Scientist: The target is an arsenate reductase from Bacteroidota: MHLRNEELTLLYNANNSRDRQTLAMAMTITSHINKQEVNSVNISGTMFRLMVDRLQTDPKRLLNKADLEYQRIHRGSEYNTAIWLEAIKRRPELLRAPVAMYRGKAIICDTPTSIFRLVGPASATA

The starting design is a 90-residue minibinder: NDDDDDDEEDERRLRRLRFVLREFKRGVERFAKKKLSPDTREEVKKTVIHKLDEIFEELDDDDDDDEKIERLEKKAAAAARDLVKILEKQ

Predicted complex (target, then binder):
Amino acid sequence: MHLRNEELTLLYNANNSRDRQTLAMAMTITSHINKQEVNSVNISGTMFRLMVDRLQTDPKRLLNKADLEYQRIHRGSEYNTAIWLEAIKRRPELLRAPVAMYRGKAIICDTPTSIFRLVGPASATA
Amino acid sequence: NDDDDDDEEDERRLRRLRFVLREFKRGVERFAKKKLSPDTREEVKKTVIHKLDEIFEELDDDDDDDEKIERLEKKAAAAARDLVKILEKQ
């Protein structure tokens, strides 16, 4: 039981100010937050794949194209859970923005307030 | 049609910003009431809530300000930073 519909899972970089702001926003939504901090937390490959599957968008948008590790990942096969997750753990800056999952939906939080799209009507995430 | 597309996009961005900031304010008010001490709750009201209320006043203002959306997004980020600072003291 790695994820619950009433849990908000947040993959984020605590060294990044905007990511910390996103966590604060998440705390105002629910007290049940599964914090997956890339510098110090061990998110499972199963959880990471589930978040990617729920994004409803190209998973390459998770990655900072300007980062040096982007080329190594992109030149391999398509999405690979283990390779991408290990690359992000090795270089947290490779994660372009926090990823939040709540009630079966996942989004890339381009701004800290974007996370509130997960609590609005279903059309707000589309 | 081309100039109208830019105006429609700005209206969508403003509407989205209003929606997410309303949910932010509601969330902060619930959280502060349930989880924070009275002194910390007052600090949140004087900083975070105050900034959000200022943003809502500007959102209701019918100005033709070309940088309104970016300015208000920066103010919202400042409110979020204030909340982070308050919570880190807990």

Where do they meet?

Colleague: On a mostly helical patch of the target, with R20, Q21, A24, M25, M27, T28 and I29 in one stretch, and P112, T113, F116, R117 and V119 in another. G120 and T125 lie in loops. The binder faces this patch with its first and third helices. All the structures and effects here are computed, and none rests on a binding measurement.

Scientist: Take the starting design as the template, meaning the best so far. Does the F24L variant still hold onto the target as well as before?

Colleague: No, it is predicted to hold on less well. The binder's F24, in the first helix, packs against the target's M25 and F116. Leucine reaches both, but probably fills the space less well than a broad aromatic ring.

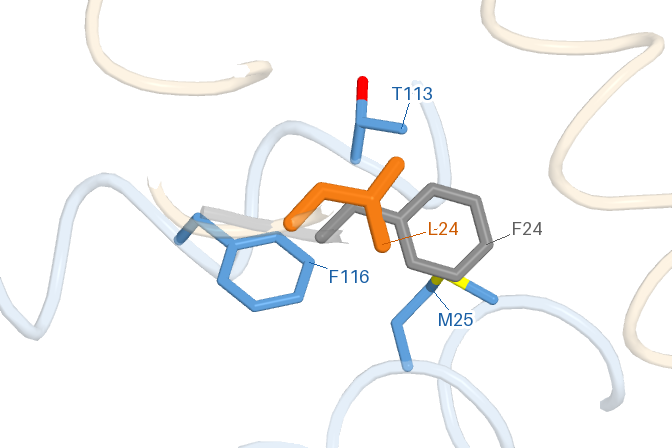
F24L beside the target's M25, T113 and F116, with the old side chain in gray, the new one in orange and target residues in blue. Throughout, dashed lines are the polar contacts of just the one model drawn; the text goes by what most predictions agree on, which may be fewer bonds.

Scientist: Does binding rise after E23G?

Colleague: No, predicted binding falls. The binder's E23, also in the first helix, lies against the target's F116 and V119, and with glycine there is no reliable pose. Losing the side chain presumably removes that packing, and glycine also tends to destabilize helices.

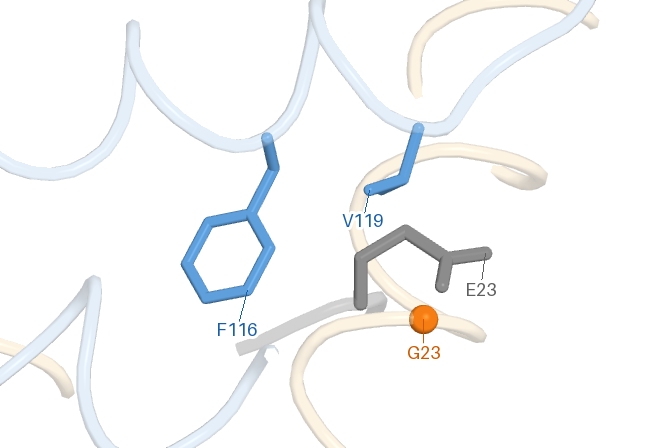
E23G with the target's F116 and V119.

Scientist: Does E88Q tighten or loosen the complex?

Colleague: Neither, the modelled complex is about as tight as before. Position 88, in the binder's third helix, makes no consistent target contact as glutamate or glutamine, so its charge seems to matter little in this template. The starting design stays.

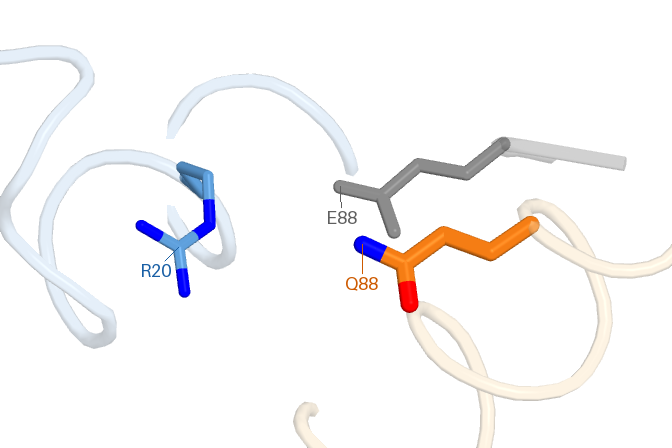
E88Q with the target's R20.

Scientist: How does G27L affect the thermodynamic favourability of binding?

Colleague: It goes down sharply in the prediction. The binder's G27, in the first helix, only grazes the target's T28, and the leucine variant has no dependable pose. The likely reading is that the helix passes too close to the target here to fit a large side chain.

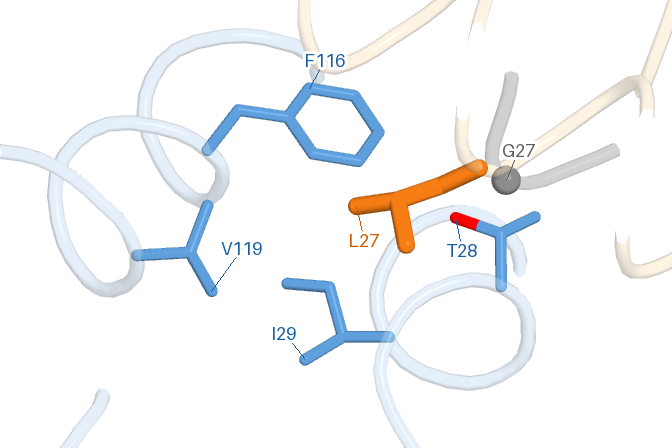
G27L with the target's T28, I29, F116 and V119.

Scientist: What does E23H do to binding?

Colleague: Decline, by prediction. Histidine keeps the contact with the target's F116 but loses V119. Glutamate's flexible side chain may span the two in a way that a rigid ring cannot.

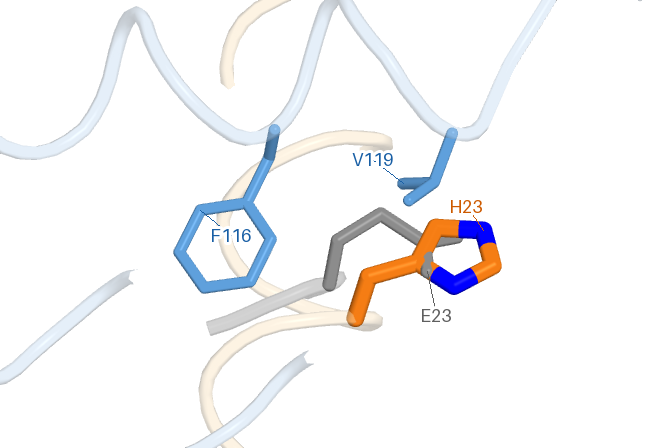
E23H with the target's F116 and V119.

Scientist: Will the target be bound less tightly after L72Y?

Colleague: No, more tightly, according to the model. Neither leucine nor tyrosine at this third-helix position makes a steady contact with the target, so the contacts don't explain the gain. The L72Y variant becomes the template.

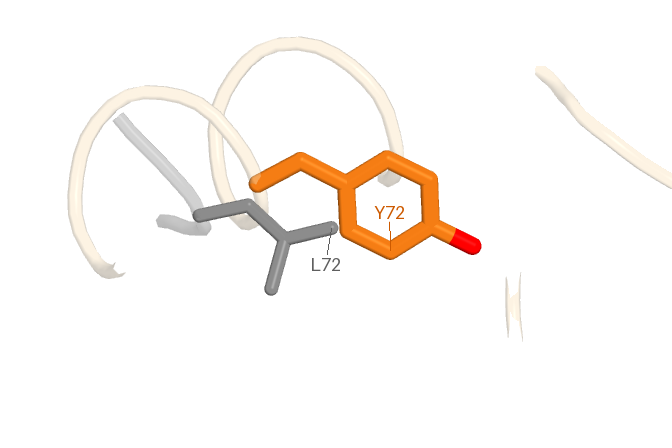
L72Y, with no target residue near enough to be drawn.

Scientist: Does the A77D variant hold on as well as that template?

Colleague: Yes, about as well in the prediction. The binder's A77, in the third helix, brushes the target's Q21, whereas aspartate brushes R18, T111 and T113. Elsewhere, the binder's F19 gains the target's V119, while the binder's L87 loses the target's M27. These shifts may cancel out, and the mutation is not kept.

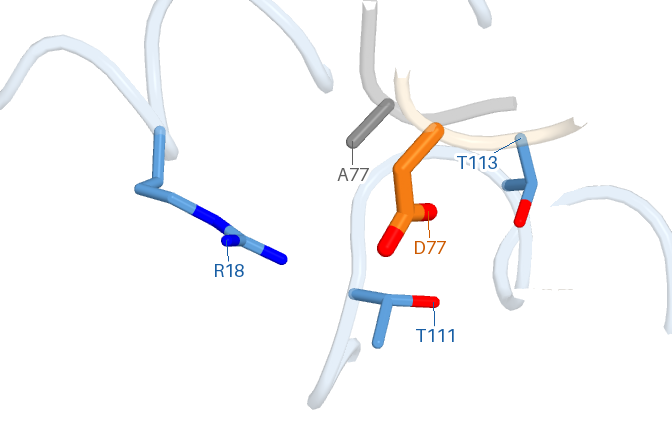
A77D with the target's R18, T111 and T113.

Scientist: Does binding rise after F24L+G27R?

Colleague: No, predicted binding falls steeply. In this template the binder's F24 touches the target's T113 as well as M25 and F116, and leucine loses T113. Arginine at 27 reaches the target's T28, I29, F116 and V119, while the binder's E23 loses V119. The arginine may be crowding in where glycine leaves room, though this pair alone cannot apportion the loss.

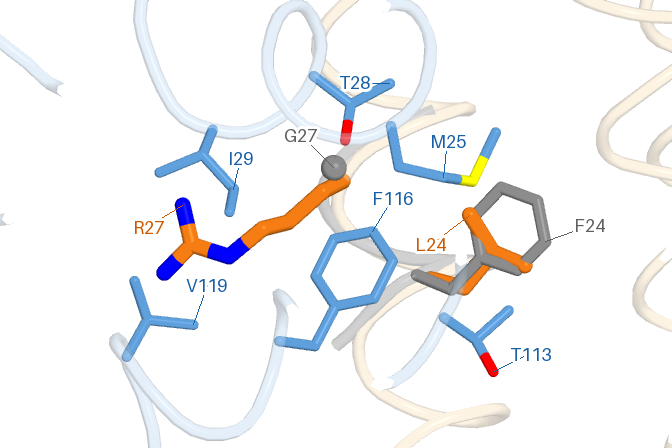
F24L+G27R with the target's M25, T28, I29, T113, F116 and V119.

Scientist: Does F24D tighten or loosen the complex?

Colleague: It loosens the modelled complex greatly, leaving no trustworthy pose. Aspartate would put a short, charged side chain where the ring meets the target's M25, T113 and F116. That probably sacrifices packing and strips water from a charge with no partner to compensate.

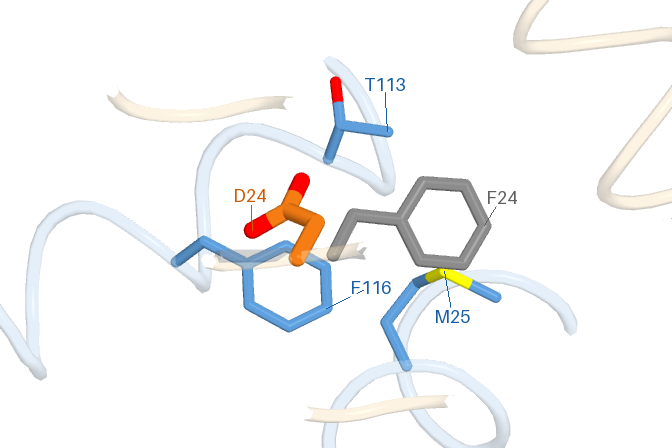
F24D laid onto the earlier design's pose, with the target's M25, T113 and F116.

Scientist: How does F24L alone affect the favourability of binding, now that the template has Y72?

Colleague: The computed favourability goes down. Leucine again keeps the target's M25 and F116 but lets go of T113. The drop is smaller than for F24L+G27R on this same template, which suggests that the arginine does harm of its own, despite all it touches.

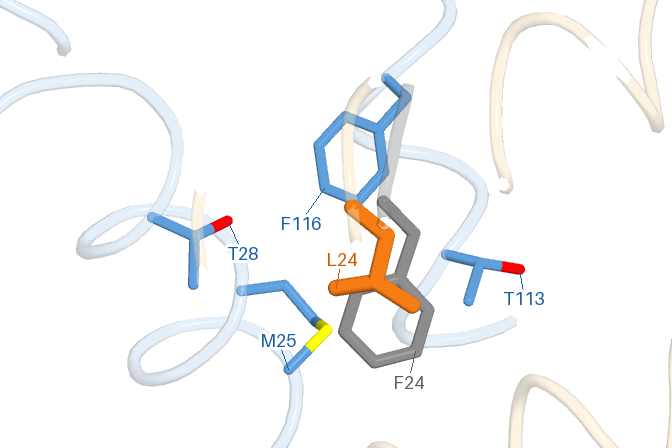
F24L with the target's M25, T28, T113 and F116.

Scientist: What is the consequence of F19W+F24L?

Colleague: Decline, in the model. The binder's F19, in the first helix, rests on the target's G120, P121 and A124, and the larger tryptophan finds only those same partners. Leucine at 24 gives up the target's T113, and the binder's E23 loses V119. F24L alone also lowers predicted binding, so tryptophan offers no rescue, but it cannot be singled out as harmful.

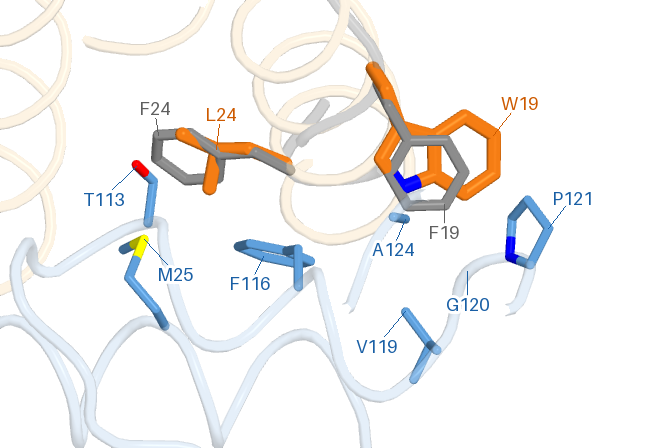
F19W+F24L with the target's M25, T113, F116, V119, G120, P121 and A124.

Scientist: Will the target be bound less tightly after V84N?

Colleague: No, it is predicted to be bound far more tightly. The binder's V84, in the third helix, packs against the target's Q21, and asparagine contacts both Q21 and A24. The binder's L87 also comes to rest on the target's A24, and the binder's E88 forms a salt bridge with the target's R20.

A small amide may suit the polar surroundings of Q21 better than branched, hydrophobic valine, letting this end of the helix settle against the target. V84N joins L72Y in the template.

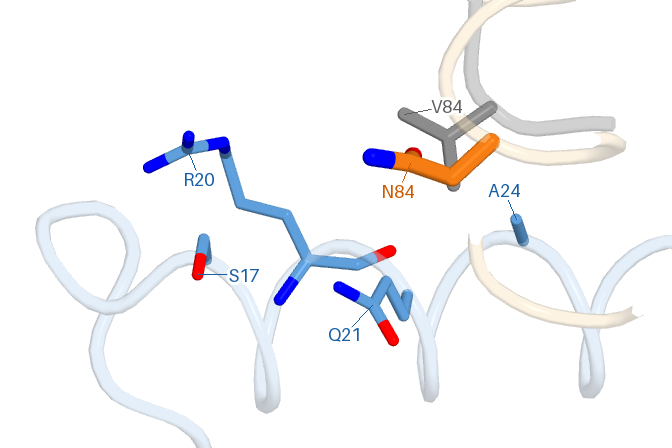
V84N with the target's S17, R20, Q21 and A24.

Scientist: Does the R16E+A76L variant still hold on as well as before?

Colleague: Yes, and even better by prediction. The binder's R16, in the first helix, packs against the target's R117 and hydrogen-bonds to the backbone of A126, but it puts two positive charges close together. Glutamate trades those contacts for a salt bridge with R117. In the third helix, position 76 only skims the target's T113, as either alanine or leucine.

Turning repulsion into attraction is a plausible explanation, but neither mutation appears alone, so the credit stays with the pair. Both enter the template.

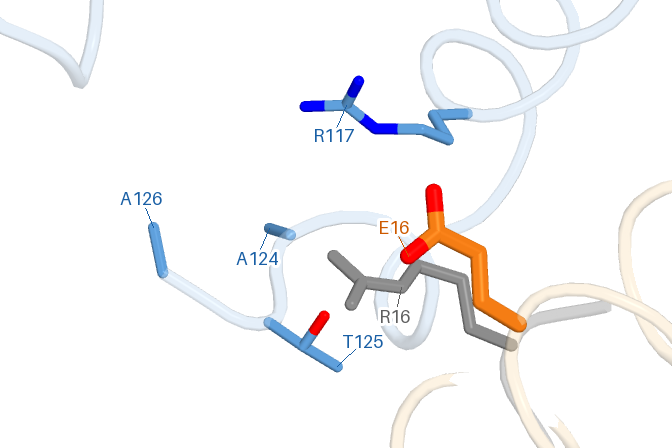
R16E with the target's R117, A124, T125 and A126.

Scientist: Does binding rise after F31Y?

Colleague: No, it is predicted to fall a long way. The binder's F31, in the first helix, sits against the target's M27 and T28. Tyrosine keeps only M27, and the binder's E23 loses the target's V119. The added hydroxyl may lack room or a hydrogen-bond partner, shifting the ring and the helix with it.

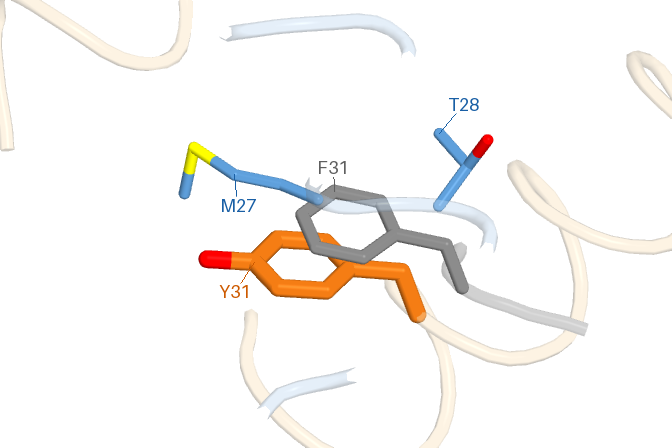
F31Y with the target's M27 and T28.

Scientist: On the current template, does F24L tighten or loosen the complex?

Colleague: It loosens the modelled complex. Leucine retains the target's M25 and F116 but misses T113, and the binder's E23 parts from V119. The gains elsewhere do not seem to make the aromatic ring dispensable.

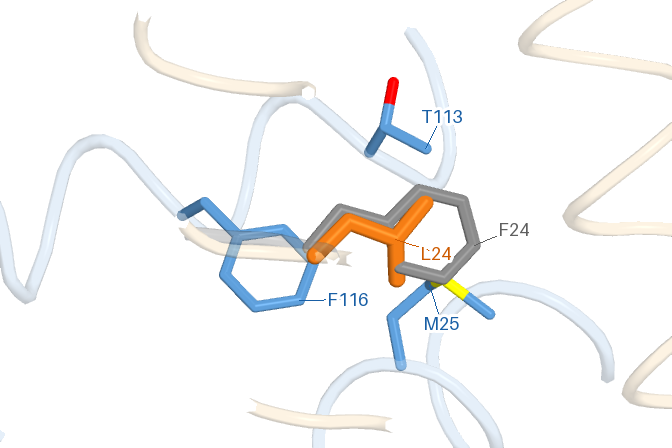
F24L with the target's M25, T113 and F116.

Scientist: How is the favourability of binding affected by E23F+R81K?

Colleague: It goes down heavily in the prediction. Phenylalanine at 23 keeps the target's V119 but loses F116. Lysine at 81, in the third helix, packs against the target's Q21 as arginine does, and the binder's F31 loses the target's T28. A poor fit at 23 would agree with the glycine and histidine results, but R81K may contribute too. The template stays as it is.

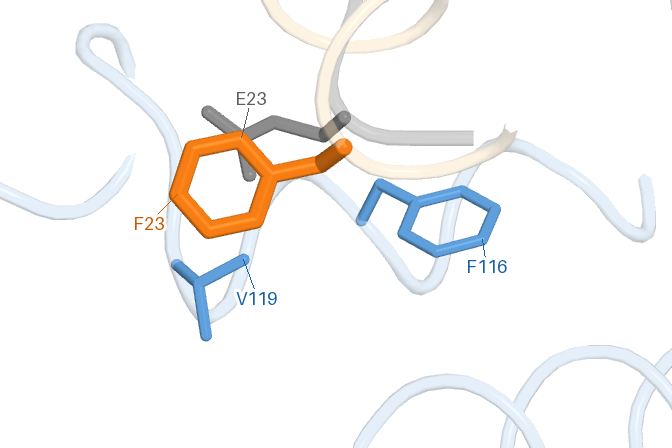
E23F with the target's F116 and V119.

Scientist: Which design comes out best overall?

Colleague: The one carrying R16E+L72Y+A76L+V84N. It has a confidently modelled interface and is predicted to bind far better than the starting design. Its sequence is: NDDDDDDEEDERRLRELRFVLREFKRGVERFAKKKLSPDTREEVKKTVIHKLDEIFEELDDDDDDDEKIERYEKKLAAAARDLNKILEKQ

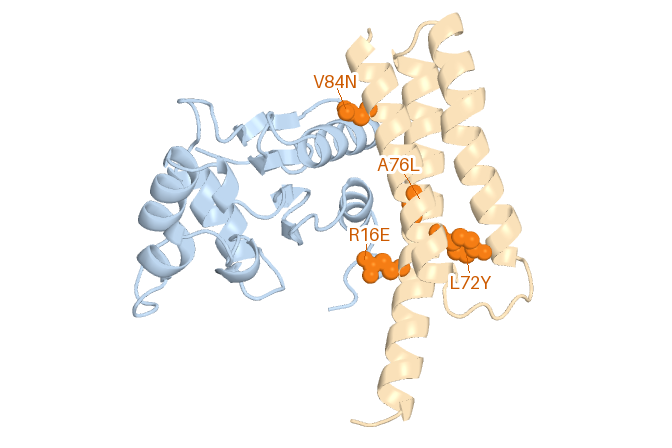
The final complex, with the target in pale blue, the binder in pale orange and the side chains that differ from the start as orange spheres.

Scientist: So what does this target want from a binder?

Colleague: The predictions favor close packing along the binder's first helix. Position 24 does best as phenylalanine, against the target's M25, T113 and F116, and position 31 as phenylalanine, against M27 and T28. Glutamate at 23 spans the target's F116 and V119, while glycine at 27 seems to allow a close approach. The binder's F19 and V20 extend this surface.

Around that core, they favor polar residues matched to the target. Asparagine at 84, beside the target's Q21 and A24, gives the largest predicted gain, and with it the binder's L87 meets A24 and its E88 pairs with the target's R20. The binder's R81 rests on Q21, and its A80 and L83 on M25. Glutamate at 16, facing the target's R117, is favored together with leucine at 76. Tyrosine at 72 helps for reasons the contacts leave open.

The predictions argue against leucine or aspartate at 24, bulk at 27, an added hydroxyl at 31, and glycine or a ring at 23. Touching more of the target is not enough, as arginine at 27 suggests: a side chain also has to fit without displacing its neighbours.